The surface this nanobody covers, on a bacterial polymerase nucleotidyl transferase domain-containing protein, is made of helices and adjoining loops. Two exposed phenylalanines form a greasy patch, with threonines, prolines and acidic side chains nearby.

Target sequence: MKMPRPSTLLKRNRKFIHQLAEKYRVRNPRVFGSIAAGTDTEESDIDILVDETPETTFFKLGGLQIELEERLGVKVDVCTPGDLPEKFRQDVINRAIAI

Starting nanobody: EVQLLESGGGLVQPGGSLRLSCAASGFELSSYNISWVRQAPGKGPEWVSGIFSSGGHIYYADSVQGRFTISRDNSKNTLYLQMNSLRAEDTAVYYCARRVVIRGGGGGGFPLAESRGQGTLVTVSS

Predicted structure:
Amino acid sequence: MKMPRPSTLLKRNRKFIHQLAEKYRVRNPRVFGSIAAGTDTEESDIDILVDETPETTFFKLGGLQIELEERLGVKVDVCTPGDLPEKFRQDVINRAIAI
Amino acid sequence: EVQLLESGGGLVQPGGSLRLSCAASGFELSSYNISWVRQAPGKGPEWVSGIFSSGGHIYYADSVQGRFTISRDNSKNTLYLQMNSLRAEDTAVYYCARRVVIRGGGGGGFPLAESRGQGTLVTVSS
């Protein structure tokens, strides 16, 4: 049985993703990369952009990434703006699509 | 070319102090999330401390909270880790890194070599 496209997995799990964002004290979960561009395939990773809060730590970002991978069954890369290359940062933020 | 160079490690007695430095070139430290990560002999990597670029938040692992202080000198493009009240458990190679991915389940994420320096060894022993 073929796995659904990552974009489909995101739609089916929207509530769970928002619950995890609250659990891990991050805000504004968004998708970028191939999914935001509409070019994702069944083999695509999921690129998620979040905003940190005063309570965010690198442990929490790592935990969020692992729990998402476990739930969704695909590789997930969780980033904050400071993880994005500076010269492309604003463009990525502007084009990201809310989850 | 992006480079990070750690220094300041050495042999110190328990209760002692060391200050680690991380000189960056090829990018501005203030524009990126930067962290200190350590790896003890025979163990997986452990996140120690970090600075987020937006908002300037500073975070510490519970194991070092109150003993270690991270700071940044933007004019020198250098990150520091002041380590006080050192314990034998702090013995490790210390790296500074852009973008740290930590995965659970015994296979935690480790910064790629191009995203970290070669490390500096801290040995805490009587």

All structures and shifts in binding described here are computed, and none is confirmed by measurement.

At the start, the binder's Asn33, Ser35, Trp47 and Phe52 gather around target Phe58, while binder Arg99 forms a salt bridge with target Asp83. Changes are made in the binder's three recognition loops, CDR1 to CDR3. Each variant is built from, and compared with, the best design so far, called the parent sequence.

The first variant changes serine 31 to arginine, phenylalanine 52 to arginine and tyrosine 59 to leucine. What this does to predicted binding is reduce it. In the parent, CDR2's Phe52 lies against target Glu52, Thr56, Thr57, Phe58 and Leu61, binder Tyr59 meets target Thr57, and CDR1's Ser31 hydrogen-bonds to target Glu86. The variant cannot be placed reliably, but a charge probably suits the partly greasy site of Phe52 poorly.

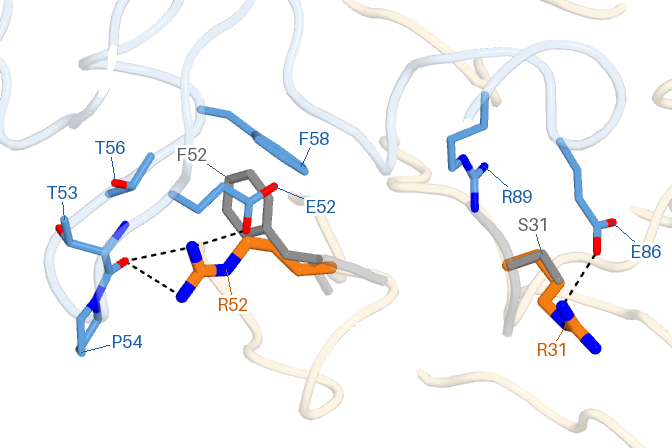
Phenylalanine 52 to arginine and serine 31 to arginine, with old side chains gray, new ones orange, and target residues, including Phe58 and Glu86, blue. Here and below, any dashes link polar atoms that lie close in one sampled model; the discussion ignores those that don't recur across predictions.

For phenylalanine 52 to arginine with serine 53 to methionine and glycine 104 to tyrosine, the computed effect is unfavorable. Binder Ser53 only grazes target Gly82, and Gly104 in CDR3 has no lasting contact. No dependable pose emerges, leaving the lost aromatic ring a suspect rather than a proven cause.

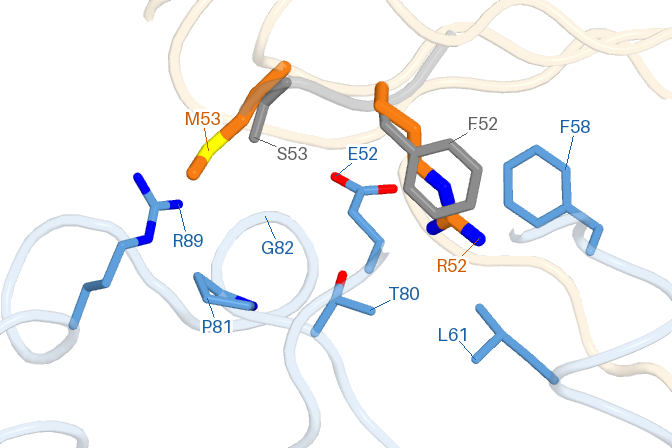
Phenylalanine 52 to arginine and serine 53 to methionine, with target Phe58, Leu61 and Gly82.

Changing tyrosine 32 to phenylalanine, tyrosine 59 to alanine and arginine 99 to serine is predicted to make the binder less sticky. The parent's Tyr32 rests on target Pro85 and Glu86 and hydrogen-bonds to the latter's backbone. The new arrangement is uncertain, but the changes remove a hydroxyl, the ring against target Thr57 and the positive partner of target Asp83.

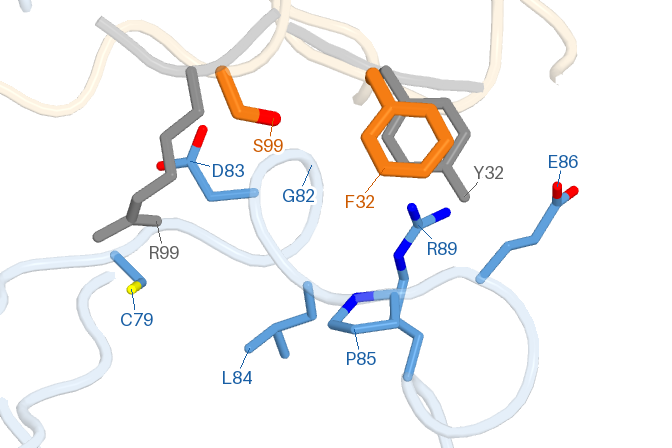
Tyrosine 32 to phenylalanine and arginine 99 to serine, with target Asp83, Pro85 and Glu86.

What serine 31 to aspartate and asparagine 33 to histidine do to modelled binding is weaken it. Binder Asn33 fits against target Phe58 and Gly82 and hydrogen-bonds to target Thr80 and Asp83. A histidine ring may not reproduce that geometry, and aspartate could repel target Glu86, though there is no trustworthy pose to check. The starting sequence remains the parent.

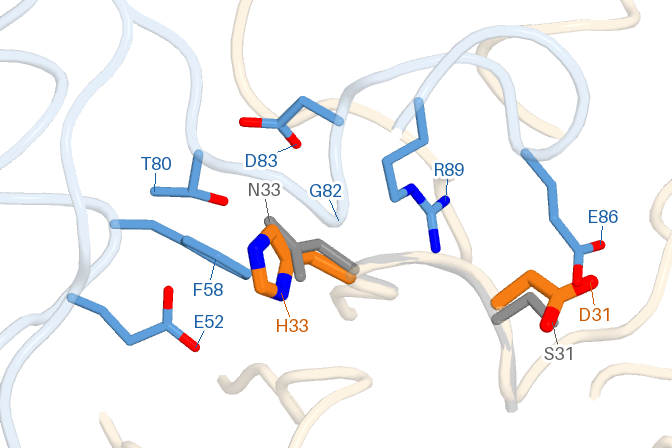
Asparagine 33 to histidine and serine 31 to aspartate, laid onto the parent's pose beside target Thr80, Asp83 and Glu86.

For serine 54 to histidine, valine 101 to tryptophan and glycine 107 to proline, the predicted effect is favorable. Val101 in CDR3 has no steady contact, whereas Trp101, in a shifted pose, lies across the target's strand residues Phe32, Asp47, Asp77 and Cys79. It also hydrogen-bonds to target Asp47 and, backbone to backbone, to target Asp83. Binder His54 gives up serine's hydrogen bond to target Glu52, and Pro107 makes no lasting contact. The broad indole ring covering fresh surface is the likeliest source of the gain, although it is not tested alone. All three changes enter the parent sequence.

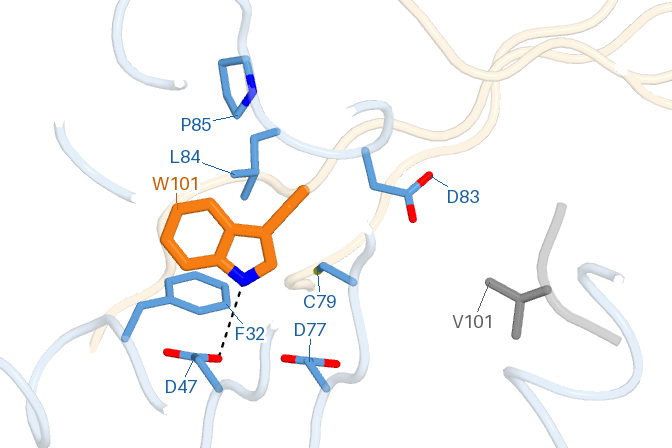
Valine 101 to tryptophan, with the old binder laid onto the new pose beside target Phe32, Asp47, Asp77 and Cys79.

Changing phenylalanine 52 to leucine and leucine 112 to valine renders the binder far less sticky in the prediction, with no reliable placement. Binder Leu112 has no steady contact, so attention falls on position 52. Leucine keeps it hydrophobic, suggesting that the site around target Phe58 and Leu61 also needs the size or flatness of a ring.

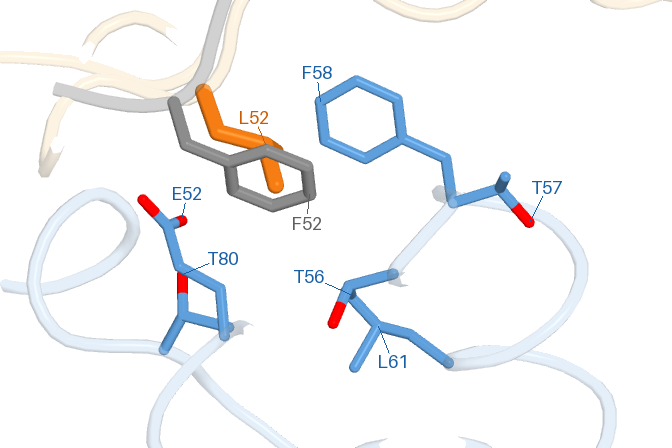
Phenylalanine 52 to leucine, with target Thr56, Thr57, Phe58 and Leu61.

What serine 31 to arginine and tyrosine 32 to phenylalanine do to expected binding is reduce it. Binder Arg31 trades a hydrogen bond to target Glu86 for a salt bridge and keeps its backbone bond to target Arg89. Binder Phe32 loses tyrosine's bond to the Glu86 backbone and only brushes the surface. A salt bridge competing with water may be worth too little to cover that loss.

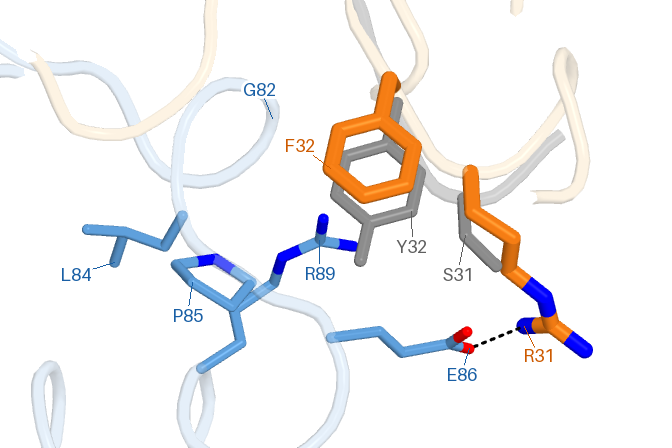
Tyrosine 32 to phenylalanine and serine 31 to arginine, with target Pro85, Glu86 and Arg89.

The computed effect of isoleucine 34 to methionine and histidine 57 to tyrosine is favorable. In CDR2, His57 meets only target Pro54, while Tyr57 extends along target Glu52, Thr53 and Pro54. Aromatic rings sit well against proline and loop backbone, which plausibly explains the gain, though binder Met34 now skims target Phe58 and may contribute. Both changes are kept.

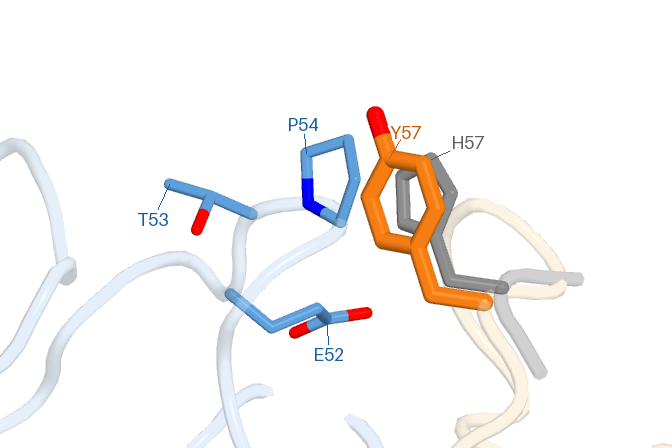
Histidine 57 to tyrosine, with target Glu52, Thr53 and Pro54.

Changing glutamate 28 to threonine and serine 53 to threonine is predicted to render the binder stickier. Direct contacts explain little: position 28 has no steady partner either way, and Thr53 only grazes target Gly82. Nearby, however, binder Phe52 gains contact with target Thr80, and the backbone of binder Gly55 bonds to target Glu52. The branched threonine may settle CDR2, and shedding a negative charge may help against an acidic surface. Both changes join the parent sequence.

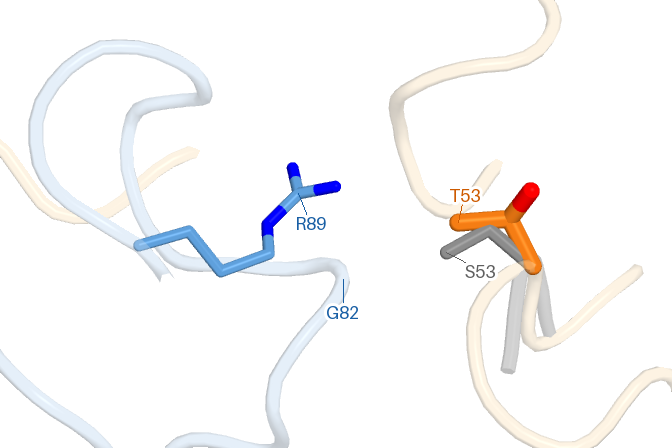
Serine 53 to threonine, with target Gly82 and Arg89.

What serine 31 to aspartate, histidine 54 to phenylalanine and tyrosine 57 to tryptophan do to predicted binding is cut it sharply. The parent's His54 now rests on target Pro81, and its Tyr57 follows the loop around target Pro54. The variant finds no convincing pose. Larger rings may crowd these sites, and aspartate again risks repelling target Glu86.

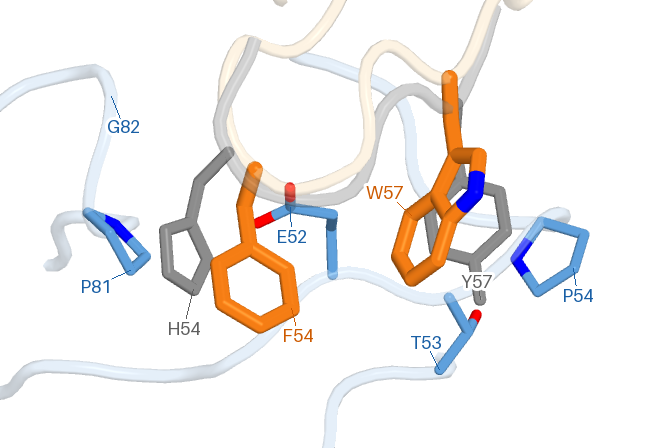
Tyrosine 57 to tryptophan and histidine 54 to phenylalanine, laid onto the parent's pose beside target Pro54 and Pro81.

For glycine 55 to tyrosine and leucine 112 to tyrosine, the modelled effect is strongly unfavorable. Binder Tyr55 keeps the backbone bond and adds packing against target Asp51 and Glu52, while binder Tyr59 gains hydrogen bonds to the target's backbone. Yet binder Ser35 loses target Phe58, binder Phe52 loses target Thr57 and Thr80, and position 112 loses its faint contacts. Gains at the rim seem to come at the expense of the center.

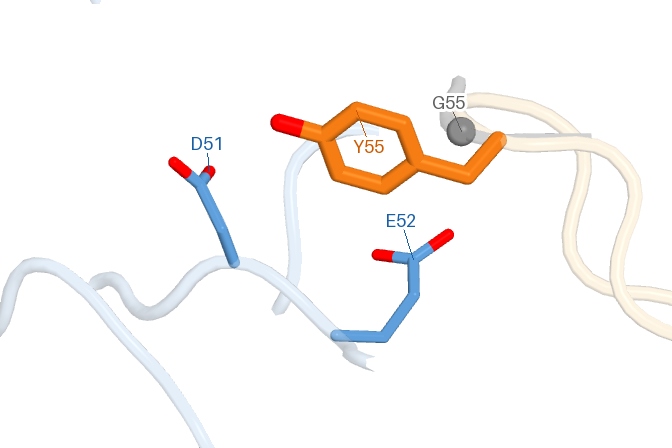
Glycine 55 to tyrosine, with target Asp51 and Glu52.

Changing glycine 55 to alanine and arginine 99 to leucine is expected to leave the binder much less sticky. The parent's Arg99 both leans on target Phe58 and pairs with target Asp83, and leucine cannot supply the charge. Alanine may also restrict a backbone shape that glycine allows. The variant's pose is too uncertain to separate these ideas.

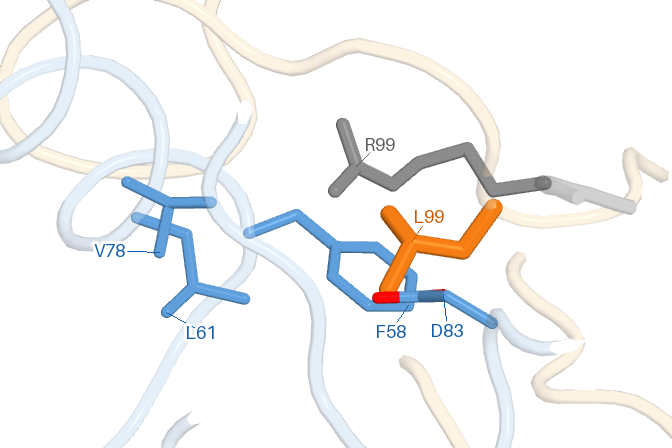
Arginine 99 to leucine, laid onto the parent's pose beside target Phe58 and Asp83.

What asparagine 33 to arginine, phenylalanine 52 to leucine and proline 111 to leucine do to computed binding is reduce it greatly. They replace the binder's compact partner for target Thr80 and Asp83, its ring beside target Phe58 and its proline against target Lys75. No clear binding mode results, plausibly because two central positions are disturbed at once.

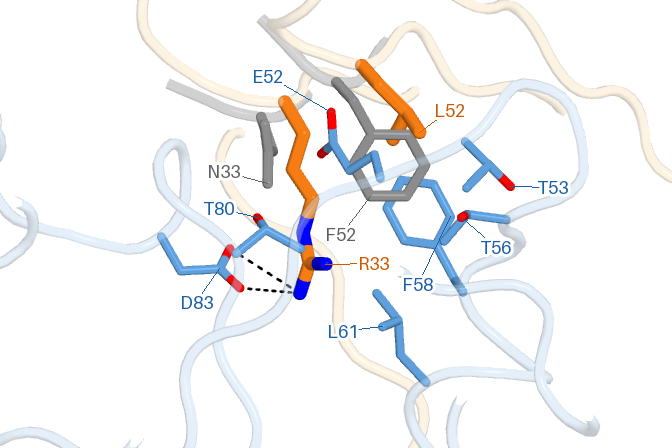
Phenylalanine 52 to leucine and asparagine 33 to arginine, with target Phe58, Thr80 and Asp83.

The predicted effect of histidine 54 to arginine and tyrosine 57 to alanine is very unfavorable. Binder Arg54 leaves target Pro81 for a salt bridge with target Asp51, while Ala57 loses hold of the target loop. The contact from binder Phe52 to target Thr80 and the bond from binder Gly55 to target Glu52 also go. Again, a new charge pair appears not to repay lost packing.

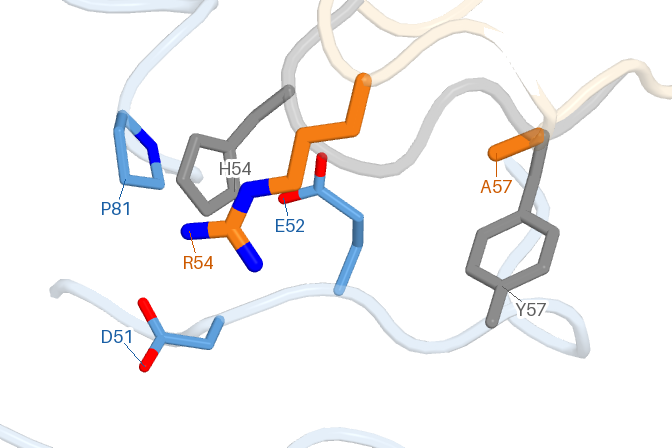
Histidine 54 to arginine and tyrosine 57 to alanine, with the old binder laid onto the new pose beside target Asp51, Glu52 and Pro81.

Changing serine 35 to isoleucine, valine 100 to isoleucine and tryptophan 101 to histidine makes the modelled binder far less sticky. Each keeps its target partners: Phe58 for position 35, Pro85 for 100, and Phe32, Asp77, Cys79 and Asp83 for 101. These contacts do not explain the drop. Histidine may cover too little surface, or added bulk may displace CDR2, where Phe52 again loses target Thr80 and Gly55 its hydrogen bond.

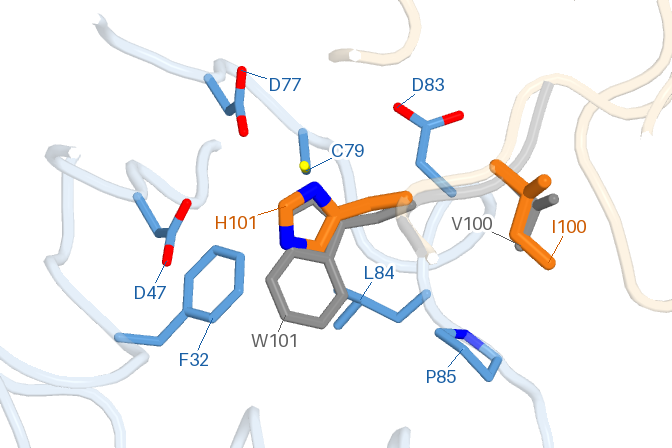
Tryptophan 101 to histidine and valine 100 to isoleucine, with target Phe32, Cys79 and Pro85.

What tyrosine 32 to methionine, phenylalanine 52 to tyrosine and tryptophan 101 to phenylalanine do to predicted binding is lower it steeply. Without a credible pose, only chemistry offers reasons. Methionine lacks tyrosine's hydroxyl near target Glu86, an added hydroxyl may not fit at closely surrounded position 52, and a smaller ring would cover less of the target's strands.

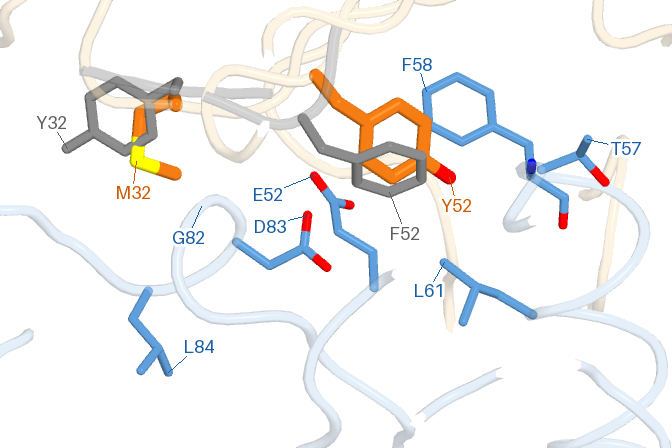
Phenylalanine 52 to tyrosine and tyrosine 32 to methionine, with target Phe58, Leu61 and Gly82.

For histidine 54 to tryptophan, arginine 99 to asparagine and leucine 112 to methionine, the expected effect is heavily unfavorable. Binder Trp54 reaches beyond target Pro81 to Arg89 and Ile93, and Met112 has no steady contact. Binder Asn99 still touches target Phe58 but forms no salt bridge with target Asp83, a loss that probably outweighs the extra packing.

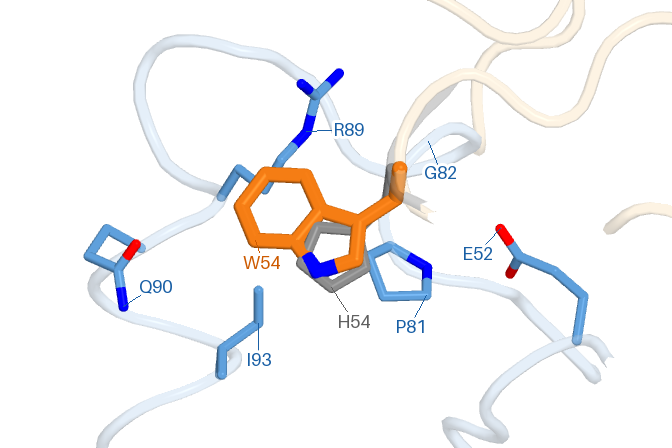
Histidine 54 to tryptophan, with target Pro81, Arg89 and Ile93.

Changing asparagine 33 to tyrosine and arginine 99 to lysine is predicted to render the binder far less sticky, and leaves its position unresolved. Both parent residues engage target Asp83. Lysine keeps the charge but lacks arginine's forked hydrogen-bonding tip, and tyrosine may be too bulky beside target Gly82. Either could be responsible.

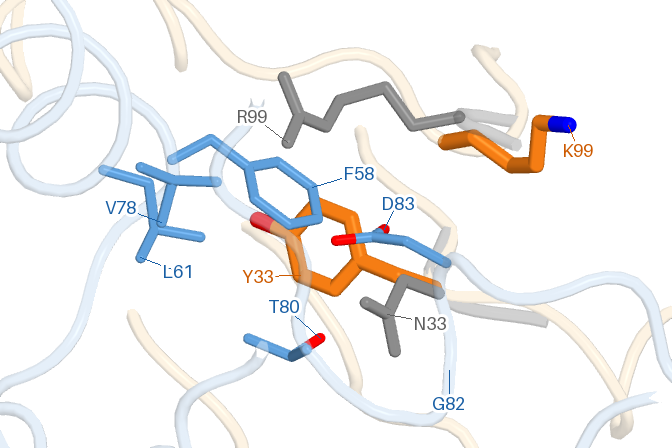
Arginine 99 to lysine and asparagine 33 to tyrosine, laid onto the parent's pose beside target Phe58, Gly82 and Asp83.

What valine 100 to arginine, tryptophan 101 to proline and proline 111 to threonine do to computed binding is reduce it severely. Binder Arg100 loses target Pro85, Thr111 loses target Lys75, and Pro101 touches target Cys79 and Asp83 but no longer Phe32 or Asp77. The backbone bond to target Asp83 disappears, consistent with proline's lack of an amide hydrogen. The pose shifts, bringing binder Arg99 against target Leu61 while CDR2 loses contacts.

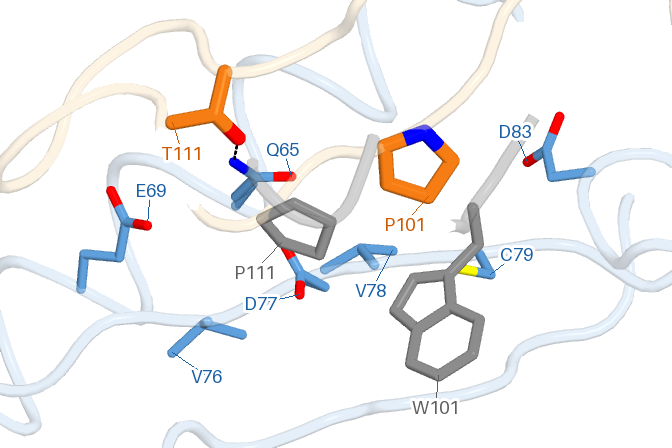
Tryptophan 101 to proline and proline 111 to threonine, with the old binder laid onto the new pose beside target Asp77, Cys79 and Asp83.

The best design is therefore the parent sequence carrying Thr28, Met34, Thr53, His54, Tyr57, Trp101 and Pro107. It is predicted to bind far better than the start, with moderate confidence in the modelled interface.

Final nanobody: EVQLLESGGGLVQPGGSLRLSCAASGFTLSSYNMSWVRQAPGKGPEWVSGIFTHGGYIYYADSVQGRFTISRDNSKNTLYLQMNSLRAEDTAVYYCARRVWIRGGGPGGFPLAESRGQGTLVTVSS

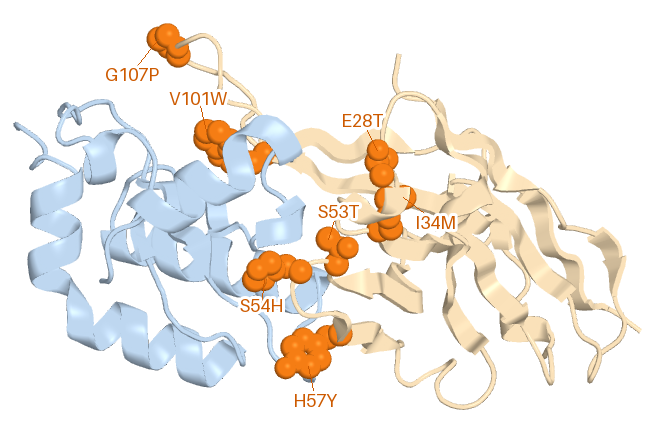
The final complex, with the target pale blue, the binder pale orange and side chains that differ from the start as orange spheres.

The predictions favor a binder that surrounds target Phe58 while satisfying target Asp83. That means phenylalanine at binder position 52, a compact asparagine at 33 and arginine at 99, supported by Ser35 and framework Trp47. Around this center, they favor tryptophan at 101 across the target's strands, tyrosine at 57 along the loop bearing target Pro54, and Ser31 and Tyr32 hydrogen-bonding to target Glu86. Binder His54 and Val100 cover target Pro81 and Pro85, respectively.

They weigh against aspartate at binder position 31, larger residues at 33 or 55, replacements for Phe52 or Arg99, and smaller side chains at 57 or 101. Because the changes come in groups, each preference is an inference. The recurring lesson is that new salt bridges or packing at the rim do not improve predicted binding when central contacts are lost along the way.